The target was a PH domain-containing protein from jawed vertebrates, possibly one domain of a larger chain. Its binding site combined a strand with a long helical surface.

Target sequence: RTAALKEGVLEKRSDGLLQLWKKKRCILTEEGLLLAPPKQPQPGPPAAEPPAAKSKELHFSRMKTVDCVERKGKYVYFTVVMAEGKEIDFRGPQEQGWNAEITLQLVQYKNRQAILAVKSTRQKQQHLVQQHPGHRLRSASNSA

The starting design was an 89-residue minibinder that met this site with two helices: NERIIEEFERDYALIFKIVQESYRMLYDQIIRRMRRAVRRRGELSEDEARSIYREAQMLFEYLRKQFKKLFEFLSEEFAEELRRAEERQ

Backbone model:
């Protein structure tokens, strides 16, 4: 269920003033985009590997859109926009279609959530009607 | 009976909102891509236009298939509720 749908190397723009592009191993799943450190092809450990080399997840529940910014040379530049407004800039090989694939999986995620919401709402309303005829959960539906 | 209709009205509204938002997202992505290309060069090249068109076609067809599944799901739920209402009469 968390199976990798697409794997590859993308470059993520750093947050600093230098705006450096750093390679990230990216794994697209049904739940989001995972950012992992690059593979270590060398047999020995790196001499100065920082402890902050953790995987990071851009989960679809917090993702708003994917903007294709520019196609230049062999790269596509795109931005993942998170619901709170945070933007993460990427670039990757144009032929791999990362921005399109992420967009498609985001839509599929939203569709699955809609199906679950419909099923959950109908079960709650049927259950509530049988237990408390005439009672409505108006105040509960206003919490958003 | 009236409750069943109200439930499906709410479910249809939810699904319709998701369909609208998804098509809007893709439309906006395509338009912004075209605008950036024109802004950079003063025009949209034939190769860029063809590439954007092909990608848009593929994405919209994919959306159409996904939304067909959503509406089939809701139609099946509605049919089941109507069948249960007939059993009560």
């Amino acid at each position: 269920r968390t199976a990798a749908l697409k794997e590859g190397v993308l470059e993520k723009r750093s947050d600093g003033l230098l705006q450096l592009w750093k390679k990230k191993r990216c794994i697209l799943t049904e739940e989001g985009l995972l950012l992992a450190p690059p593979k270590q092809p060398q047999p020995g450990p790196p001499a100065a590997e920082p402890p902050a080399a953790k995987s990071k997840e851009l989960h679809f529940s917090r993702m708003k859109t994917v903007d294709c910014v520019e196609r230049k040379g062999k790269y596509v530049y795109f931005t993942v926009v998170m619901a709170e407004g945070k933007e993460i800039d990427f670039r990757g090989p144009q032929e791999q279609g990362w921005n399109a694939e992420i967009t498609l999986q985001l839509v599929q995620y939203k569709n699955r959530q809609a199906i679950l919401a419909v099923k959950s709402t109908r079960q709650k309303q049927q259950h509530l009607v049988q237990q408390h005829p005439g009672h409505r959960l108006r105040s509960a539906s206003n919490s958003a | 009976n009236e409750r069943i209709i109200e439930e499906f009205e709410r479910d249809y509204a939810l699904i319709f909102k998701i369909v609208q938002e998804s098509y809007r997202m893709l439309y906006d992505q395509i338009i912004r891509r075209m605008r950036r290309a024109v802004r950079r060069r003063g025009e949209l090249s034939e190769d860029e236009a063809r590439s954007i068109y092909r990608e848009a076609q593929m994405l919209f067809e994919y959306l159409r298939k996904q939304f067909k599944k959503l509406f089939e799901f809701l139609s099946e739920e509605f049919a089941e509720e109507l069948r249960r209402a007939e059993e009560r009469q």

Every structure and effect described here was computed, and none was measured. Each mutant was compared with the working design, the best one up to that point.

The first mutant carried F73Y in the binder's second helix, where Phe73 lay against target Ile115, Val118 and Lys119. It was a far poorer predicted binder and could not be placed reliably on the target. The added hydroxyl may have been costly to bury in this largely nonpolar patch.

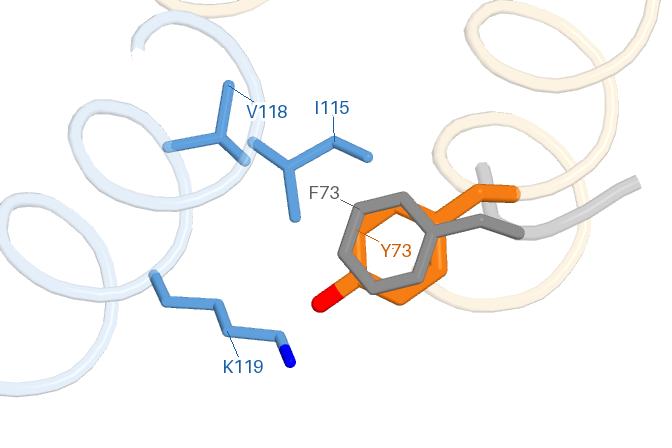
F73Y beside target Ile115, Val118 and Lys119, with the old side chain in gray, the new one in orange and target residues in blue. Only one of the repeated predictions is pictured each time, with dashes for its possible hydrogen bonds; the text follows the consensus of the predictions, so the two can differ.

F73N altered the same position, together with F8W in the first helix, where Phe8 only grazed target Arg122. The pair was expected to reduce affinity, and the binding geometry became uncertain. A polar group at position 73 was again a plausible cause, although F8W could have contributed.

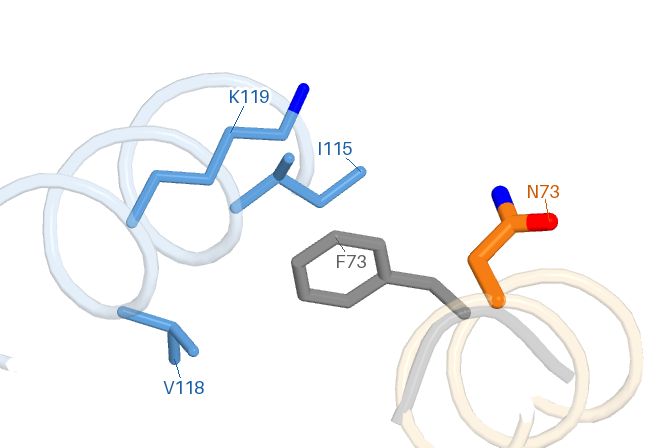
F73N, overlaid on the working design's pose, with target Ile115, Val118 and Lys119.

Next came M25Y with Y62V. Binder Met25 rested on target Thr65, while binder Tyr62 contacted target Leu104 and hydrogen-bonded to Gln108. These changes were predicted to weaken binding greatly, and no dependable complex emerged. Crowding at position 25, lost contacts at 62, or both might have been responsible.

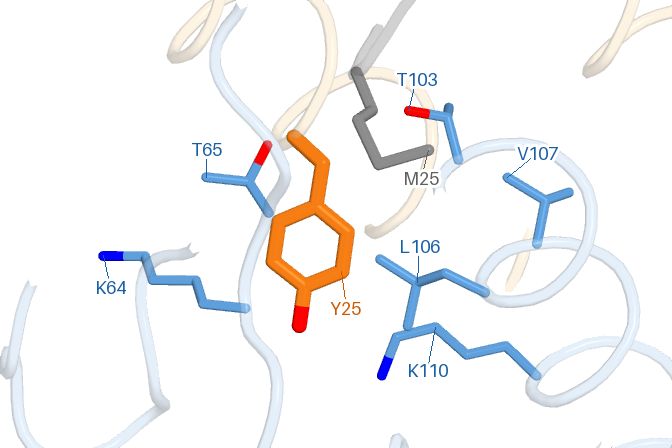
M25Y among target residues including Thr65, Thr103, Leu106 and Val107.

E55Q neutralized a second-helix glutamate that formed a salt bridge with target Arg71. Predicted affinity fell sharply, and the binder had no well-defined position. Since glutamine is about the size of glutamate, the charge was probably what mattered.

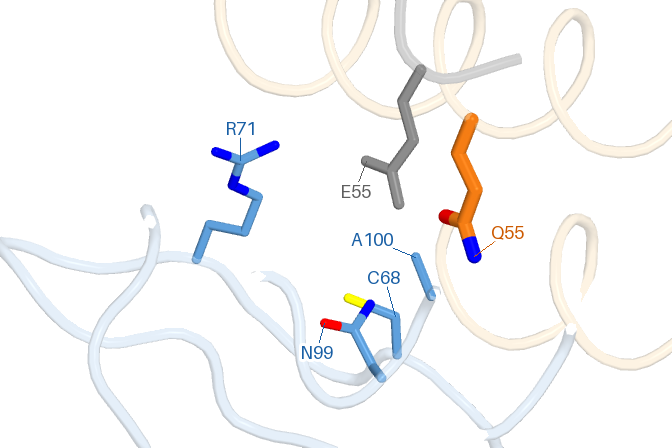
E55Q with target Cys68, Arg71, Asn99 and Ala100.

On the first helix, R32V replaced an arginine paired with Asp67 of the target strand. The result was a much poorer predicted binder, whose placement could not be trusted. A short, nonpolar valine presumably had nothing to offer the aspartate.

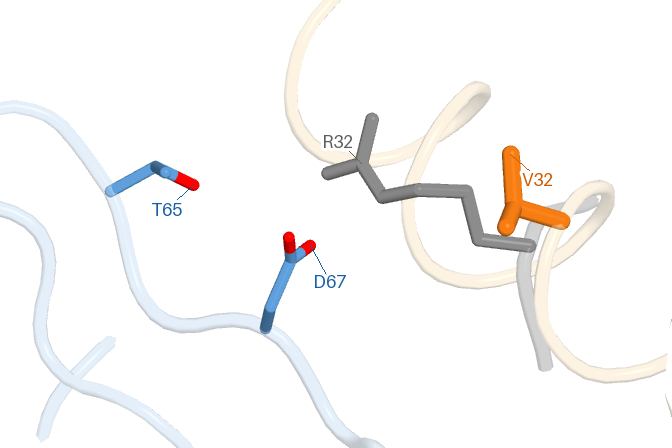
R32V, superimposed on the working design's pose, near target Thr65 and Asp67.

E7Y changed a glutamate near the binder's N-terminus that just brushed target Arg122 and Gln125. Predicted binding was essentially unchanged, and the change was not kept. Tyrosine touched the same residues just as lightly, suggesting a tolerant edge position.

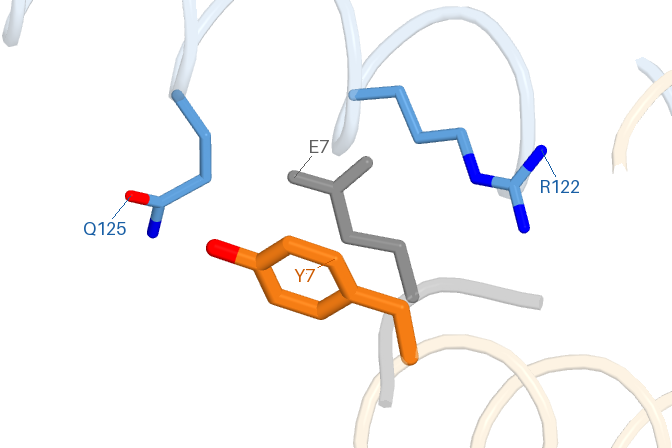
E7Y alongside target Arg122 and Gln125.

R32H returned to the arginine that bridged to target Asp67. This mutant was a comparable predicted binder and was not adopted. Histidine lay against Asp67 and hydrogen-bonded to it, while binder Met25 gained contact with target Thr103 and binder Arg33 lost target Cys68. Set beside valine, this suggested that Asp67 needed a polar partner, though not necessarily arginine.

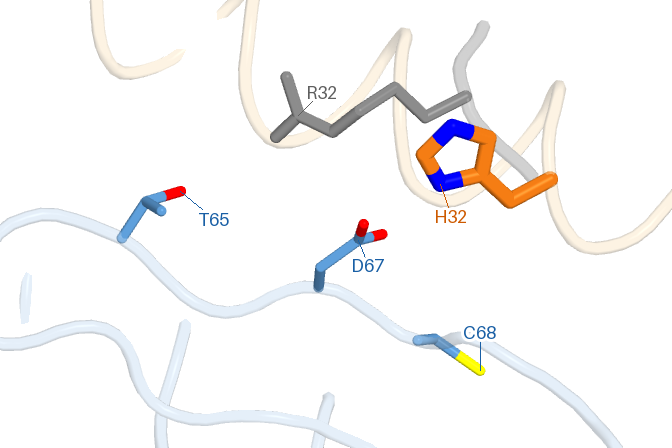
R32H with target Thr65, Asp67 and Cys68.

Q66E added a charge midway along the second helix, where Gln66 scarcely reached target Asn111. It was expected to enhance affinity, and the mutant became the working design. Glu66 settled against target Gln108 and formed a hydrogen bond, likely because a carboxylate is a good acceptor for an amide.

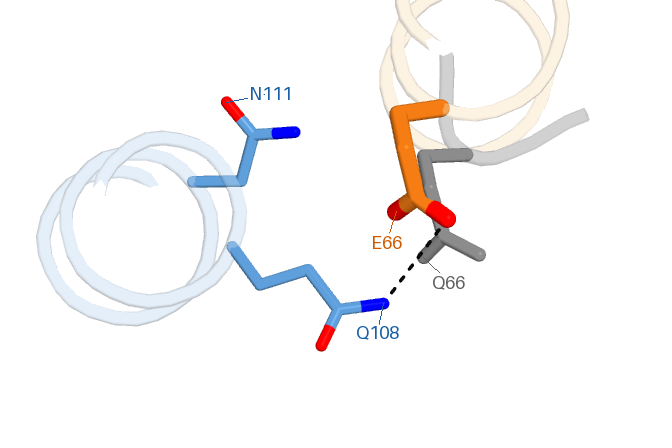
Q66E near target Gln108 and Asn111.

S51Y enlarged a second-helix serine that made only glancing contact with target Arg71. The change was predicted to weaken binding severely. The ring lay against Arg71, but that arginine lost its salt bridge to binder Glu55. As with E55Q, the charge pair seemed hard to replace.

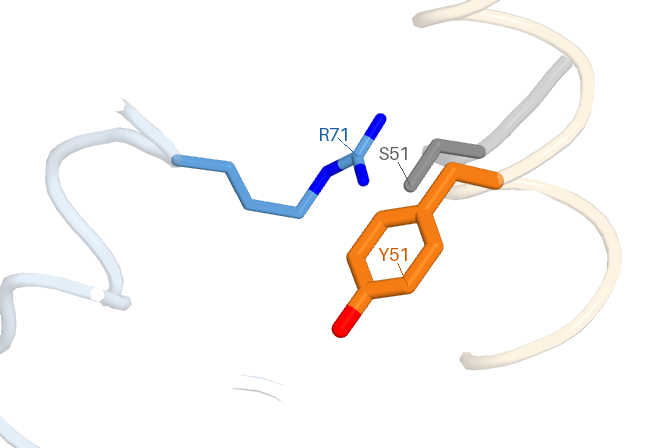
S51Y next to target Arg71.

S22N altered a first-helix serine at the fringe of target Val107. This was a better predicted binder, so S22N joined Q66E in the working design. Asn22 fitted against Val107 and hydrogen-bonded to target Asn111, its longer side chain apparently spanning a gap that serine could not.

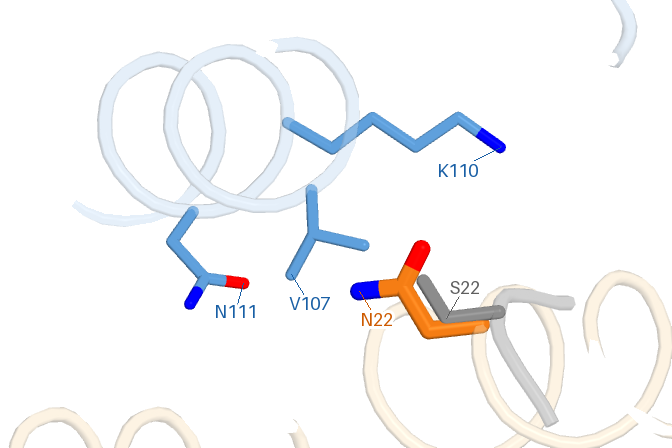
S22N with target Val107, Lys110 and Asn111.

I18D and R36Y came together on the first helix, where Ile18 contacted target Lys110 and Arg36 contacted target Val69. They were expected to reduce affinity substantially. The binder shifted, leaving Asp18 skimming target Ala114 and Tyr36 against target Arg71, hydrogen-bonded to its backbone. Some new packing appeared along the target helix, but binder Gln29 and Arg40 lost contacts with the strand. That looser hold may have explained the result, though neither change could be singled out.

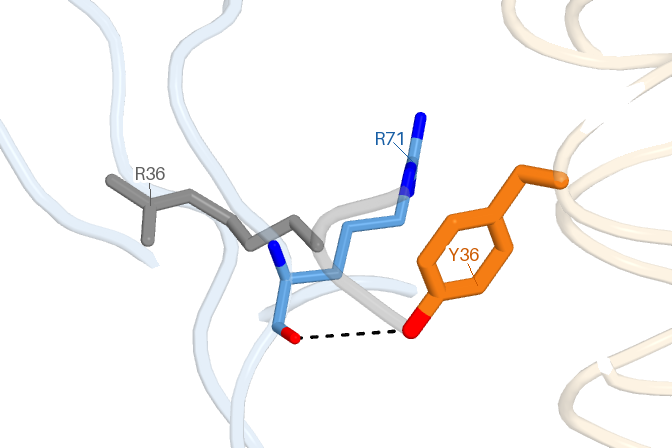
R36Y and target Arg71, with the previous binder overlaid on the new pose.

L59R replaced a second-helix leucine that sat against target Leu104. Predicted binding was much weaker. The arginine contacted target Ala100 instead, probably a poor exchange for a hydrophobic pairing of leucines.

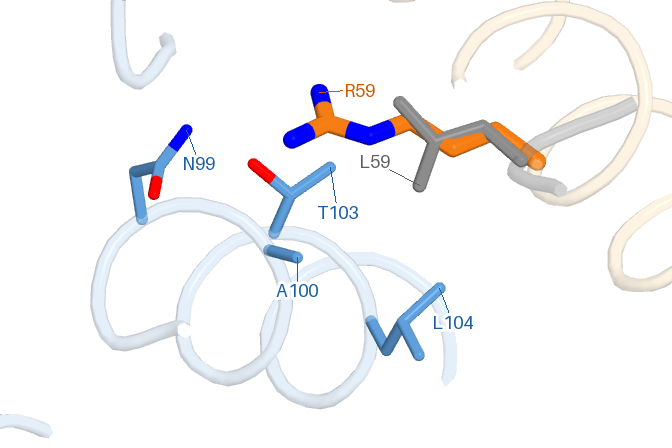
L59R amid target Asn99, Ala100, Thr103 and Leu104.

Another mutant combined I18V, trimming the isoleucine on target Lys110, with R64D, at a position lacking any lasting target contact. The pair was predicted to strengthen binding, and both changes were carried forward. Val18 touched target Lys110 and Ala114, binder Leu14 and Ile15 gained contacts with target Val118, and Asp64 stayed unengaged. The smaller valine may have let the helices fit more snugly, but an electrostatic contribution from R64D could not be excluded.

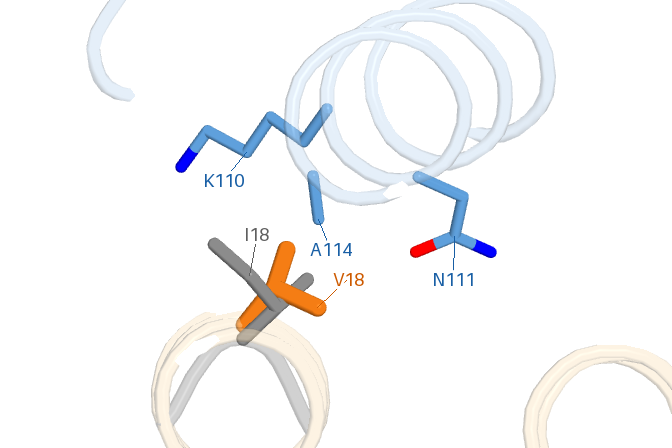
I18V beside target Lys110, Asn111 and Ala114.

D11N neutralized a first-helix aspartate that touched target Val118 and formed a salt bridge with Arg122. Expected affinity hardly moved, so the working design stood. Asn11 kept the Val118 contact, but Arg122 lost its bridges to binder positions 7, 11 and 81. Binder Glu77 gained contact with Val118, yet the contacts did not readily explain such tolerance.

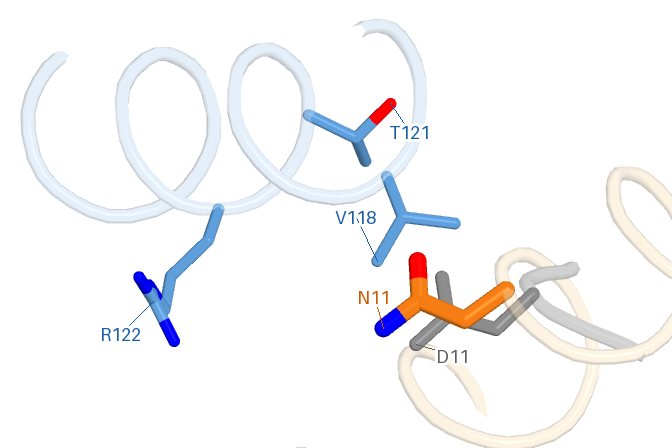
D11N with target Val118, Thr121 and Arg122.

R3E reversed the charge of an N-terminal arginine that hydrogen-bonded to target Gln125. It made no appreciable difference to predicted binding and was left out. Glu3 had no stable partner, and binder Arg40 lost its hydrogen bond to the backbone of target Val69, so both bonds appeared dispensable.

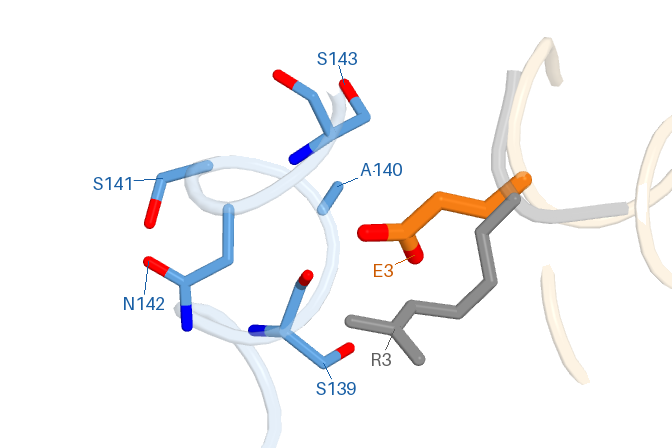
R3E with target residues Ser139 to Ser143, the previous binder superimposed on the new pose.

R10E was paired with Q29M on the first helix. Arg10 leaned on target Thr121, and Gln29 hydrogen-bonded to target Thr65, Thr103 and the backbone of Val66. This mutant was a far poorer predicted binder. Glu10 disengaged, Met29 only brushed its neighbours, and binder Leu14 lost target Val118, although binder Glu7 gained target Gln125. Methionine's inability to reproduce the amide's hydrogen bonds was a likely cause, but the two changes were not tested separately.

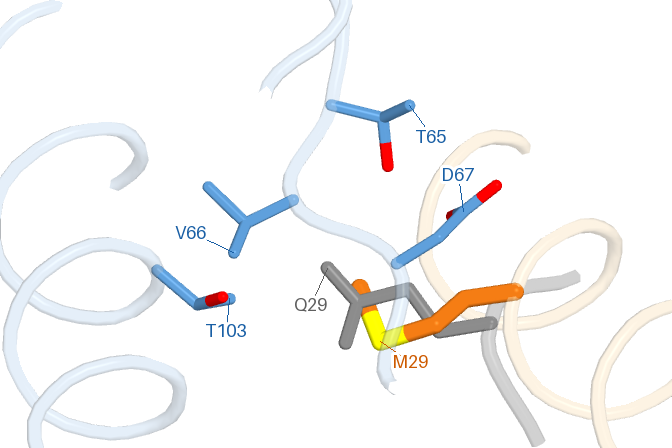
Q29M among target Thr65, Val66, Asp67 and Thr103.

The best design overall carried I18V, S22N, R64D and Q66E, and was a far better predicted binder than the starting design.

Final sequence: NERIIEEFERDYALIFKVVQENYRMLYDQIIRRMRRAVRRRGELSEDEARSIYREAQMLFEYLDKEFKKLFEFLSEEFAEELRRAEERQ

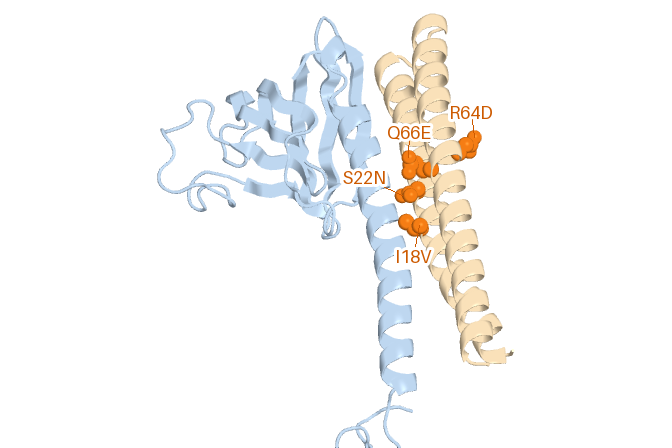
The final complex, with the target in pale blue, the binder in pale orange and side chains that differed from the start as orange spheres.

Along the target helix, the predictions favored hydrophobic binder residues: Leu59 against Leu104, and Phe73 against Ile115 and Val118. Compact Val18 also suited this surface, on the evidence of a paired change. Between these contacts, they favored polar side chains able to reach the target's amides, with binder Asn22 meeting Asn111 and binder Glu66 meeting Gln108.

At the target strand, they favored a negative charge at binder position 55 for Arg71 and a hydrogen-bonding side chain at 32 for Asp67. Binder Gln29 and Tyr62 also looked worth preserving, though neither was changed alone, whereas positions 3, 7 and 11 tolerated the substitutions tried. The changes to avoid were those that put polar groups into the hydrophobic contacts, removed the strand's polar partners, or added bulk that disrupted the salt bridge to target Arg71.